Engineer: The target is an OmpA family protein from Bermanella marisrubri, possibly just one domain of it, and the binder is a 73-residue minibinder.

Target sequence: MSQKEVVSEEFPHAGTSMQEGQSLLAANDDESPKQTFLSAVQFDFDSSELTGKARMKLLAKMADLQKQGVSSVSVFGFTDNVGAEAYNKNLAKDRASTVARFLANGGVQINEVVGKPLCCYLVDNESDQNRHVNRRAEIHLGN

Starting binder: PEDFDDFDDDELFKLDDNELFEIFVEWAKSFEDMDDDQRRKLRKYAKAIEERFEWPSGRIRIRQLMDVLDEQA

A model of the two together, with the target as the first chain:
């Protein structure tokens, strides 16, 4: 009854869905992700707390959004490849929610808050430095 | 008006809340490069701006900015 030995197969890479990320990146007019992408902040391992650097970056982004007349944004949270899928699902959503709450408290309207665990890596996960790049939340035009 | 060393109290009076927030963020980006007198001046201005701002979101933005800067103290 309690033999819950996990097979050595790691589901994170098998559960990775590049389809949604690829569709967004391969979007329409000139294939430039910069047309919806606004900024990103990174997180320490196993954390959804905003660092001081991340908070400063978000505050600067608020000034830019105000200057550009942007009324709403969407926030997507990501993880690296470490850990179980269920755990990373919560972590990705928590990262997105933390950023969204920070922006909303500053008066930015939030359209979507989505966790995208174990997918959509910007770089491979072969080093600690690269995994840090993947541990992030991205801010996009909300429309 | 973006040169921090030349900025004075009279210029705070002339800018609107949006302009003040935008300029203050630009100064805060350089906080780690500021000397003690510049940092003290920045904190003085942040308090004056927070007391002046009439929009609730703007006061929250300044509060959050000061929280970040105070963690560096």

Where is the site?

Analyst: On a mostly helical face of the target, around R55, M56, L59, M62, Q66, F102 and G106, met by the binder's third and fifth helices. All structures and binding effects here are computed, not measured. Each variant is built on and compared with the incumbent, the best design so far.

Engineer: Binder I62, in the fifth helix, has no steady target contact. True or false: I62V strengthens predicted binding.

Analyst: False; predicted binding gets weaker, and the model cannot place the binder with confidence. Contacts don't explain this, though the lost methyl group may support the binder's fold.

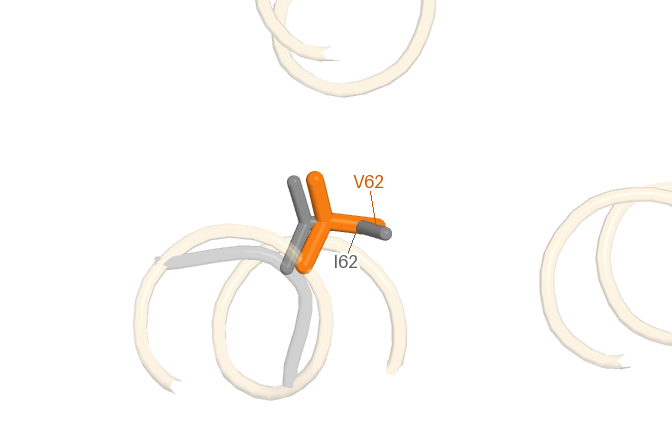
I62V, old side chain gray and new one orange, with no target residue (blue in these close-ups) near enough to draw. Only one of the repeated predictions is pictured each time, with dashes for its possible hydrogen bonds; the discussion ignores those that don't recur across predictions.

Engineer: Binder A28 rests against target M56, while binder M66 has no lasting contact. After A28I+M66L, does predicted binding go down?

Analyst: No, it goes up, making this the incumbent. I28 reaches target L59 and A60, plausibly filling more hydrophobic surface, while L66 stays uninvolved. Binder K29 now pairs with target D64 and binder F31 meets target M56, though binder N18 and E22 loosen their hold on target Q66. Neither mutation can be credited alone.

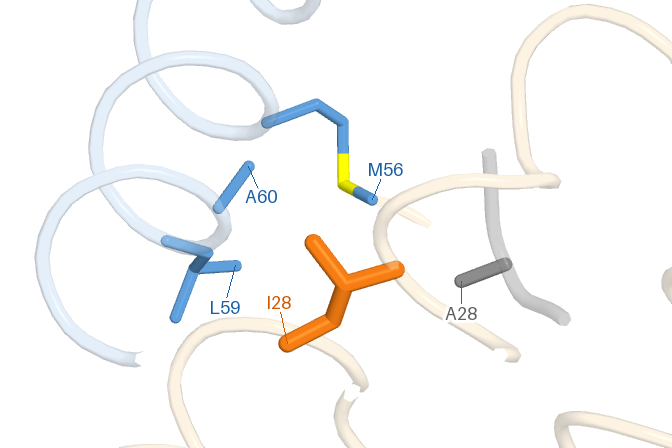
A28I with target M56, L59 and A60.

Engineer: Binder R61 lies against target L59, M62 and G106, hydrogen-bonding to Q66 and the G106 backbone. Binder E71 forms a salt bridge with target R55. Is predicted binding gained or reduced with R61E+E71V?

Analyst: Greatly reduced, with no reliable pose. Glutamate cannot donate arginine's hydrogen bonds and valine cannot form a salt bridge, so either could be responsible.

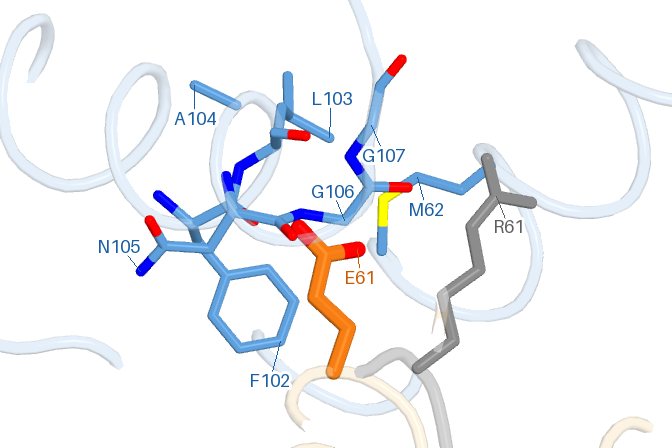
R61E overlaid on the earlier pose, near target M62 and F102 through G107.

Engineer: Binder F21 touches target A63 and Q66, and binder E71 pairs with target R55. True or false: F21Y+E71V improves modelled binding.

Analyst: False; it gets far weaker, and the placement becomes uncertain. The lost salt bridge is again a suspect, but tyrosine's hydroxyl might also fit poorly.

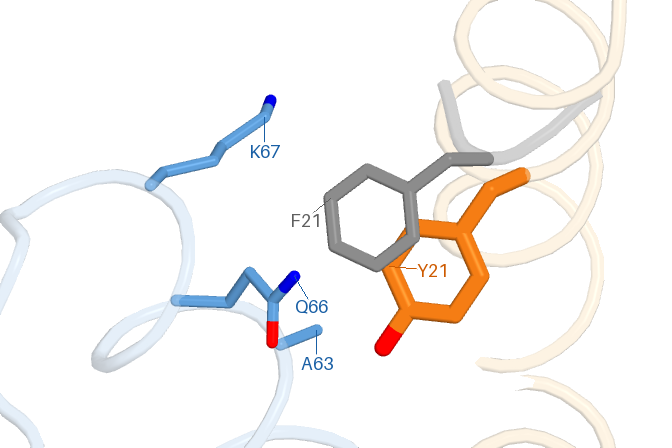
F21Y overlaid on the earlier pose, with target A63, Q66 and K67.

Engineer: Binder Q64 contacts target L59 and F102 and hydrogen-bonds to the F102 backbone. Binder L65 touches target M56. Does Q64L+L65F lower predicted binding?

Analyst: Yes, it does. L64 keeps only its packing against target F102, while F65 covers target M56 and L59. The lost hydrogen bond or the bulkier ring may outweigh the added contact.

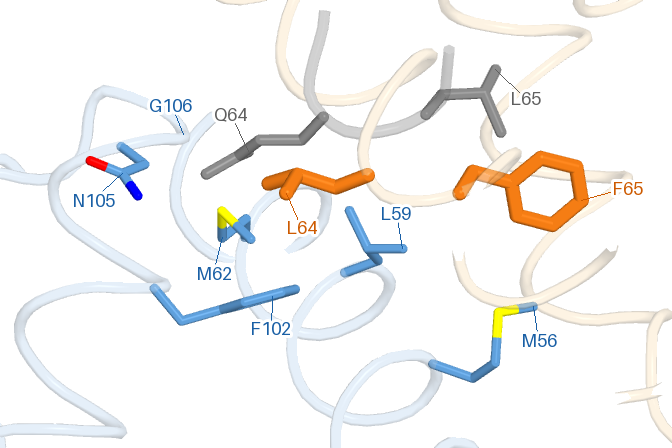
Q64L+L65F with target M56, L59, M62 and F102.

Engineer: Binder F21 meets target A63 and Q66, and binder I28 meets target L59 and A60. The binder's loop residue W55 grazes target Q66, and its E71 pairs with target R55. Is computed binding gained or reduced with F21Q+I28L+W55N+E71W?

Analyst: Sharply reduced, and no dependable pose emerges. Two aromatic side chains and a salt bridge disappear together, so the cause can't be isolated.

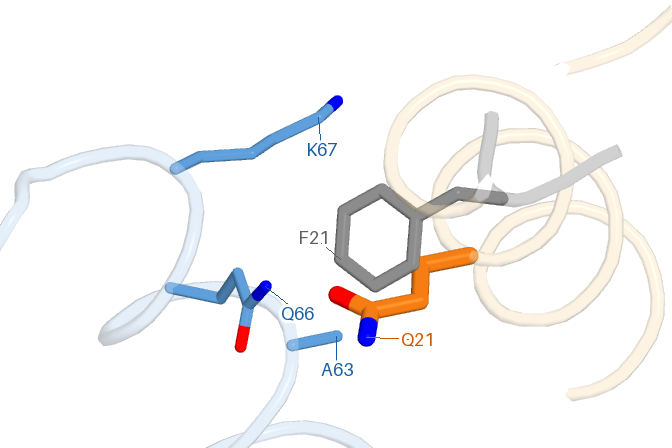
F21Q overlaid on the earlier pose, with target A63, Q66 and K67.

Engineer: Binder E22 forms a salt bridge with target K67. True or false: E22L strengthens predicted binding.

Analyst: False; it weakens. L22 only brushes target K67, and leucine has no charge to offer the lysine, which probably explains the loss.

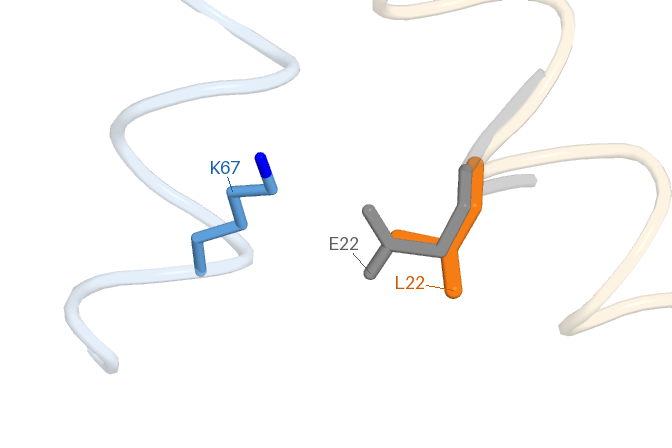
E22L beside target K67.

Engineer: Starting from that same salt bridge, does E22D bring predicted binding down?

Analyst: No, it stays about level, and the incumbent stands. D22 also hardly reaches target K67, so a nearby negative charge may matter more than a tight pairing.

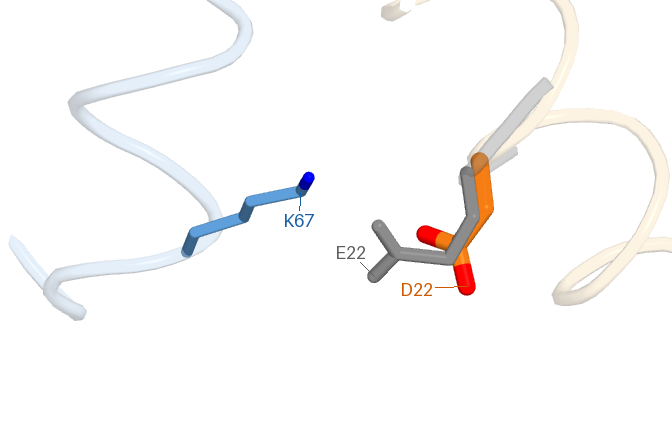
E22D beside target K67.

Engineer: Binder S57 lightly touches target G106 and G107. Is modelled binding gained or reduced with S57D?

Analyst: Reduced by a lot, with no trustworthy placement. A larger, charged side chain may be unwelcome so close to the target's backbone carbonyls.

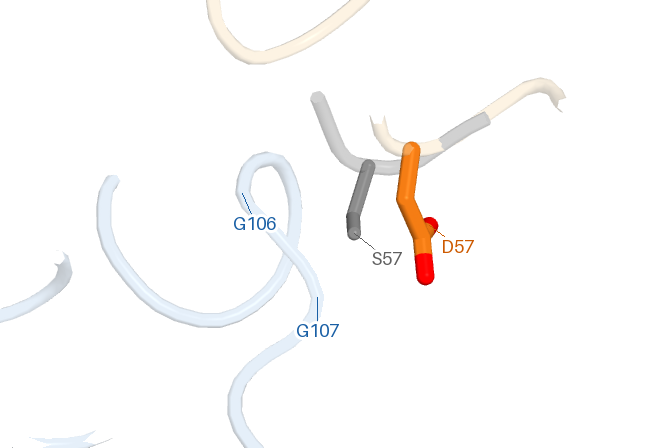
S57D overlaid on the earlier pose, with target G106 and G107.

Engineer: Binder V25 sits against target A63 and K67. True or false: V25G strengthens predicted binding.

Analyst: True, it improves, and this becomes the incumbent. G25 just skims target A63. Binder L65 gains target L59 and binder V68 gains target G52, while binder R61 leaves L59. Removing bulk may let the helices settle closer, but the contacts are weak evidence: the same two gains appear with E22L.

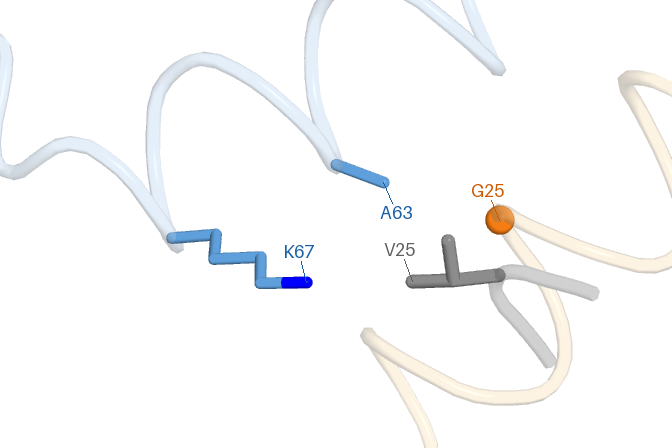
V25G with target A63 and K67.

Engineer: In this incumbent, binder E22 only grazes target K67. Does predicted binding drop with E22D here?

Analyst: No, it holds level, so E22 stays. Aspartate makes the same faint contact and carries the same charge.

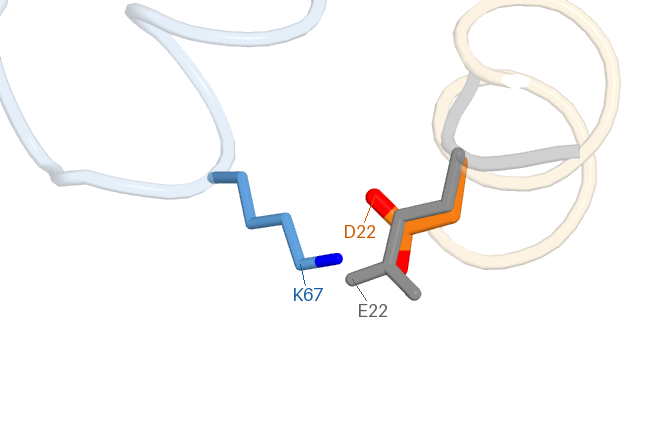
E22D in the G25 background, beside target K67.

Engineer: Binder R61 lies along target M62 and G106, hydrogen-bonding to Q66 and the G106 backbone. Is expected binding gained or reduced with R61H?

Analyst: Greatly reduced. H61 touches target L59 and M62 but makes neither hydrogen bond. This mutation comes alone, so it suggests the site needs arginine's reach and multiple donors.

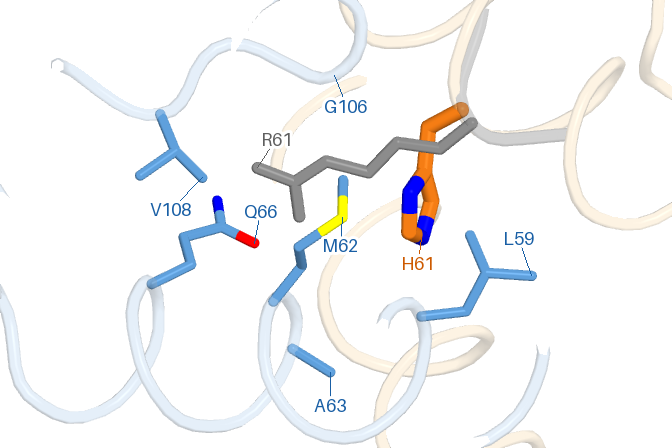
R61H with target L59, M62, Q66 and G106.

Engineer: Binder Q64 touches target F102 and hydrogen-bonds to its backbone. True or false: Q64M improves predicted binding.

Analyst: False; it gets weaker. M64 contacts target F102 and G106, but the hydrogen bond is gone and binder I60 slips off target N105. In this background, the new packing apparently doesn't repay those losses.

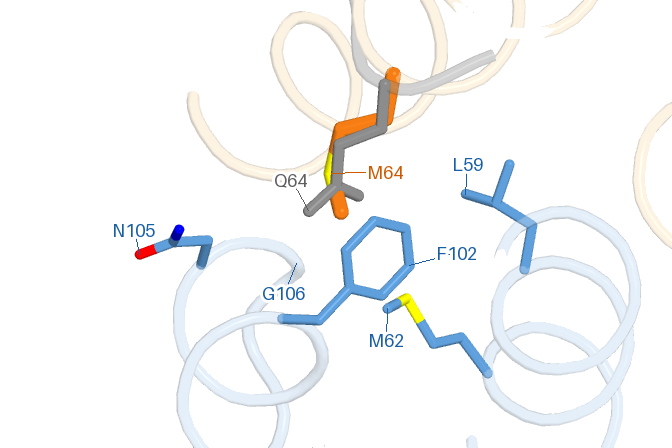
Q64M with target F102, N105 and G106.

Engineer: Binder K29 pairs with target D64, and binder F31 rests on target M56. Does K29E+F31D lower computed binding?

Analyst: Yes, steeply, leaving the pose uncertain. One acid would face another and the second would meet a hydrophobic methionine, and either could hurt.

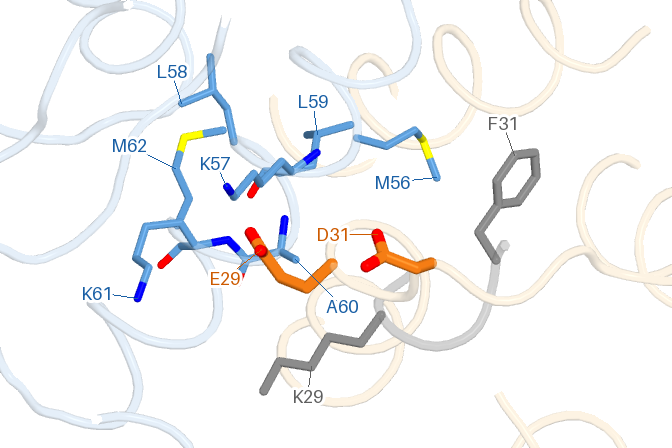
K29E+F31D overlaid on the earlier pose, with target M56 through M62.

Engineer: Binder F31 again starts against target M56. Is predicted binding gained or reduced with F31I?

Analyst: Heavily reduced, without a convincing pose. Being hydrophobic seems insufficient here. The aromatic ring may suit the methionine, support the binder's fold, or both.

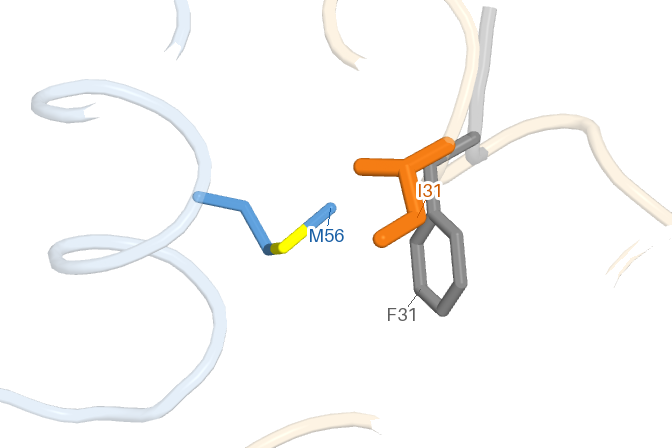
F31I overlaid on the earlier pose, with target M56.

Engineer: Binder I60 touches target N105, and binder Q64 bonds to the target F102 backbone. Binder V68 covers target G52, R55 and M56, and binder Q72 brushes target G52 and K53. True or false: I60R+Q64M+V68T+Q72M strengthens predicted binding.

Analyst: True, it improves, giving a new incumbent. R60 adds a hydrogen bond to the target N105 backbone. M64 spreads over target L59, F102, N105 and G106, T68 keeps valine's contacts, and M72 settles on target G52 and M56. Since Q64M alone is unfavorable, its neighbors probably compensate or change its fit, perhaps with R60 replacing the lost backbone bond. No single mutation earns the credit.

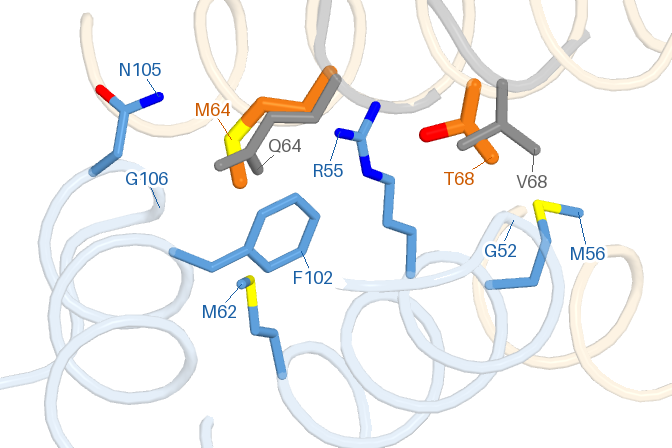
Q64M+V68T with target G52, R55, M56, F102, N105 and G106.

Engineer: Binder E26 sits near the like-charged target D64, and binder F31 touches target M56. Binder R60 bonds to the target N105 backbone, and binder E71 pairs with target R55. Does predicted binding fall after E26N+F31T+R60M+E71D?

Analyst: Yes, a long way. N26 and T31 have no steady contact, M60 scarcely reaches target N105, and binder I28 and M64 both lose target L59. D71 keeps its salt bridge, so the missing ring and backbone bond are likelier causes, outweighing any relief of repulsion.

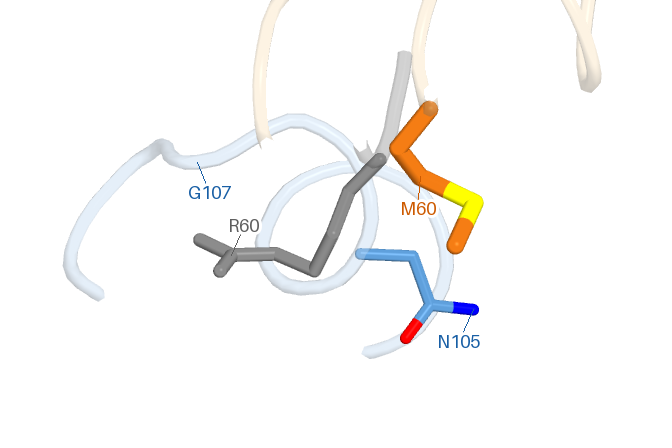
R60M with target N105 and G107.

Engineer: Binder N18 skims target Q66, while binder E22 now touches target K67 and forms a salt bridge with it. Is modelled binding gained or reduced with N18A+E22D?

Analyst: Neither; it's about unchanged, so the incumbent stays. D22 keeps the salt bridge, and A18 gives up a contact that seems marginal.

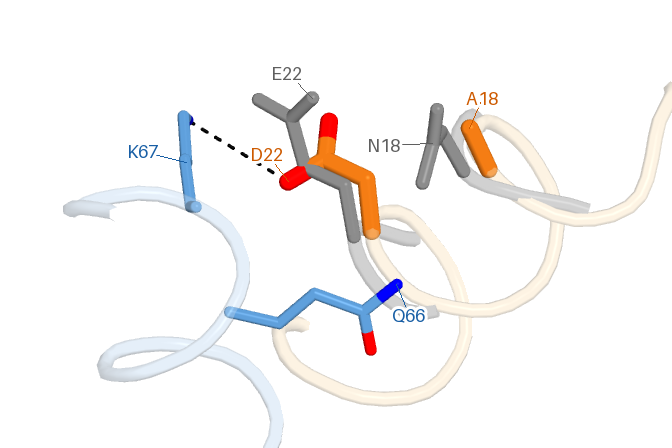
N18A+E22D with target Q66 and K67.

Engineer: Binder N18 has that same light contact with target Q66. True or false: N18A alone strengthens predicted binding.

Analyst: False; it is essentially unchanged. A18 makes no lasting contact, suggesting this position contributes little.

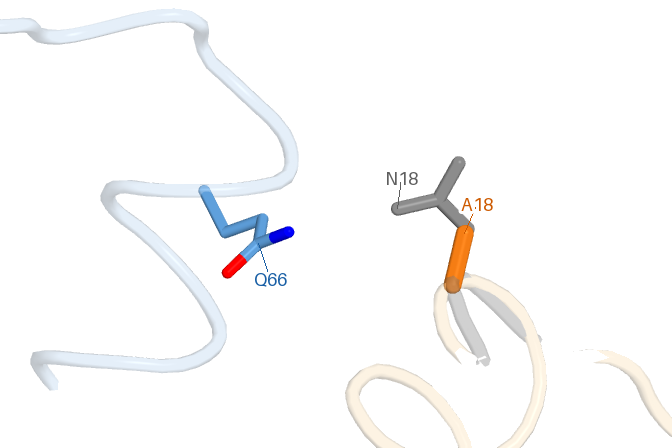
N18A beside target Q66.

Engineer: Which design comes out best?

Analyst: The one carrying V25G+A28I+I60R+Q64M+M66L+V68T+Q72M. It is predicted to bind far better than the start, with a confidently modelled interface.

Final binder: PEDFDDFDDDELFKLDDNELFEIFGEWIKSFEDMDDDQRRKLRKYAKAIEERFEWPSGRRRIRMLLDTLDEMA

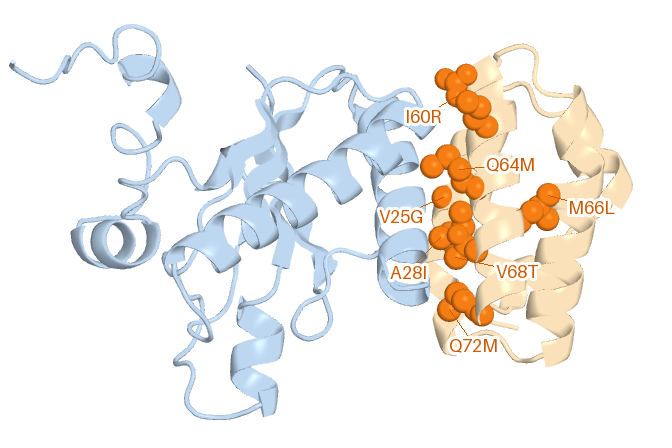
The final complex, target pale blue and binder pale orange, with side chains that differ from the start as orange spheres.

Engineer: What does this target want from a binder?

Analyst: The predictions favor hydrophobic cover over target M56, L59 and F102, supplied by binder I28, F31, M64, L65 and M72, with an aromatic ring at 31. They favor long hydrogen-bond donors where the target's helix ends around N105 and G106: binder R61 most clearly, and probably R60. Methionine at binder 64 is favored only alongside its companion mutations.

Around that center, they favor an acid at binder 22 near target K67, and glycine over valine at binder 25. Binder F21 and the salt bridges from binder K29 to target D64 and binder E71 to target R55 look worth keeping, though none is tested alone. They disfavor aspartate at binder 57, replacing R61 or F31, and trimming I62, even though it makes no steady contact with the target.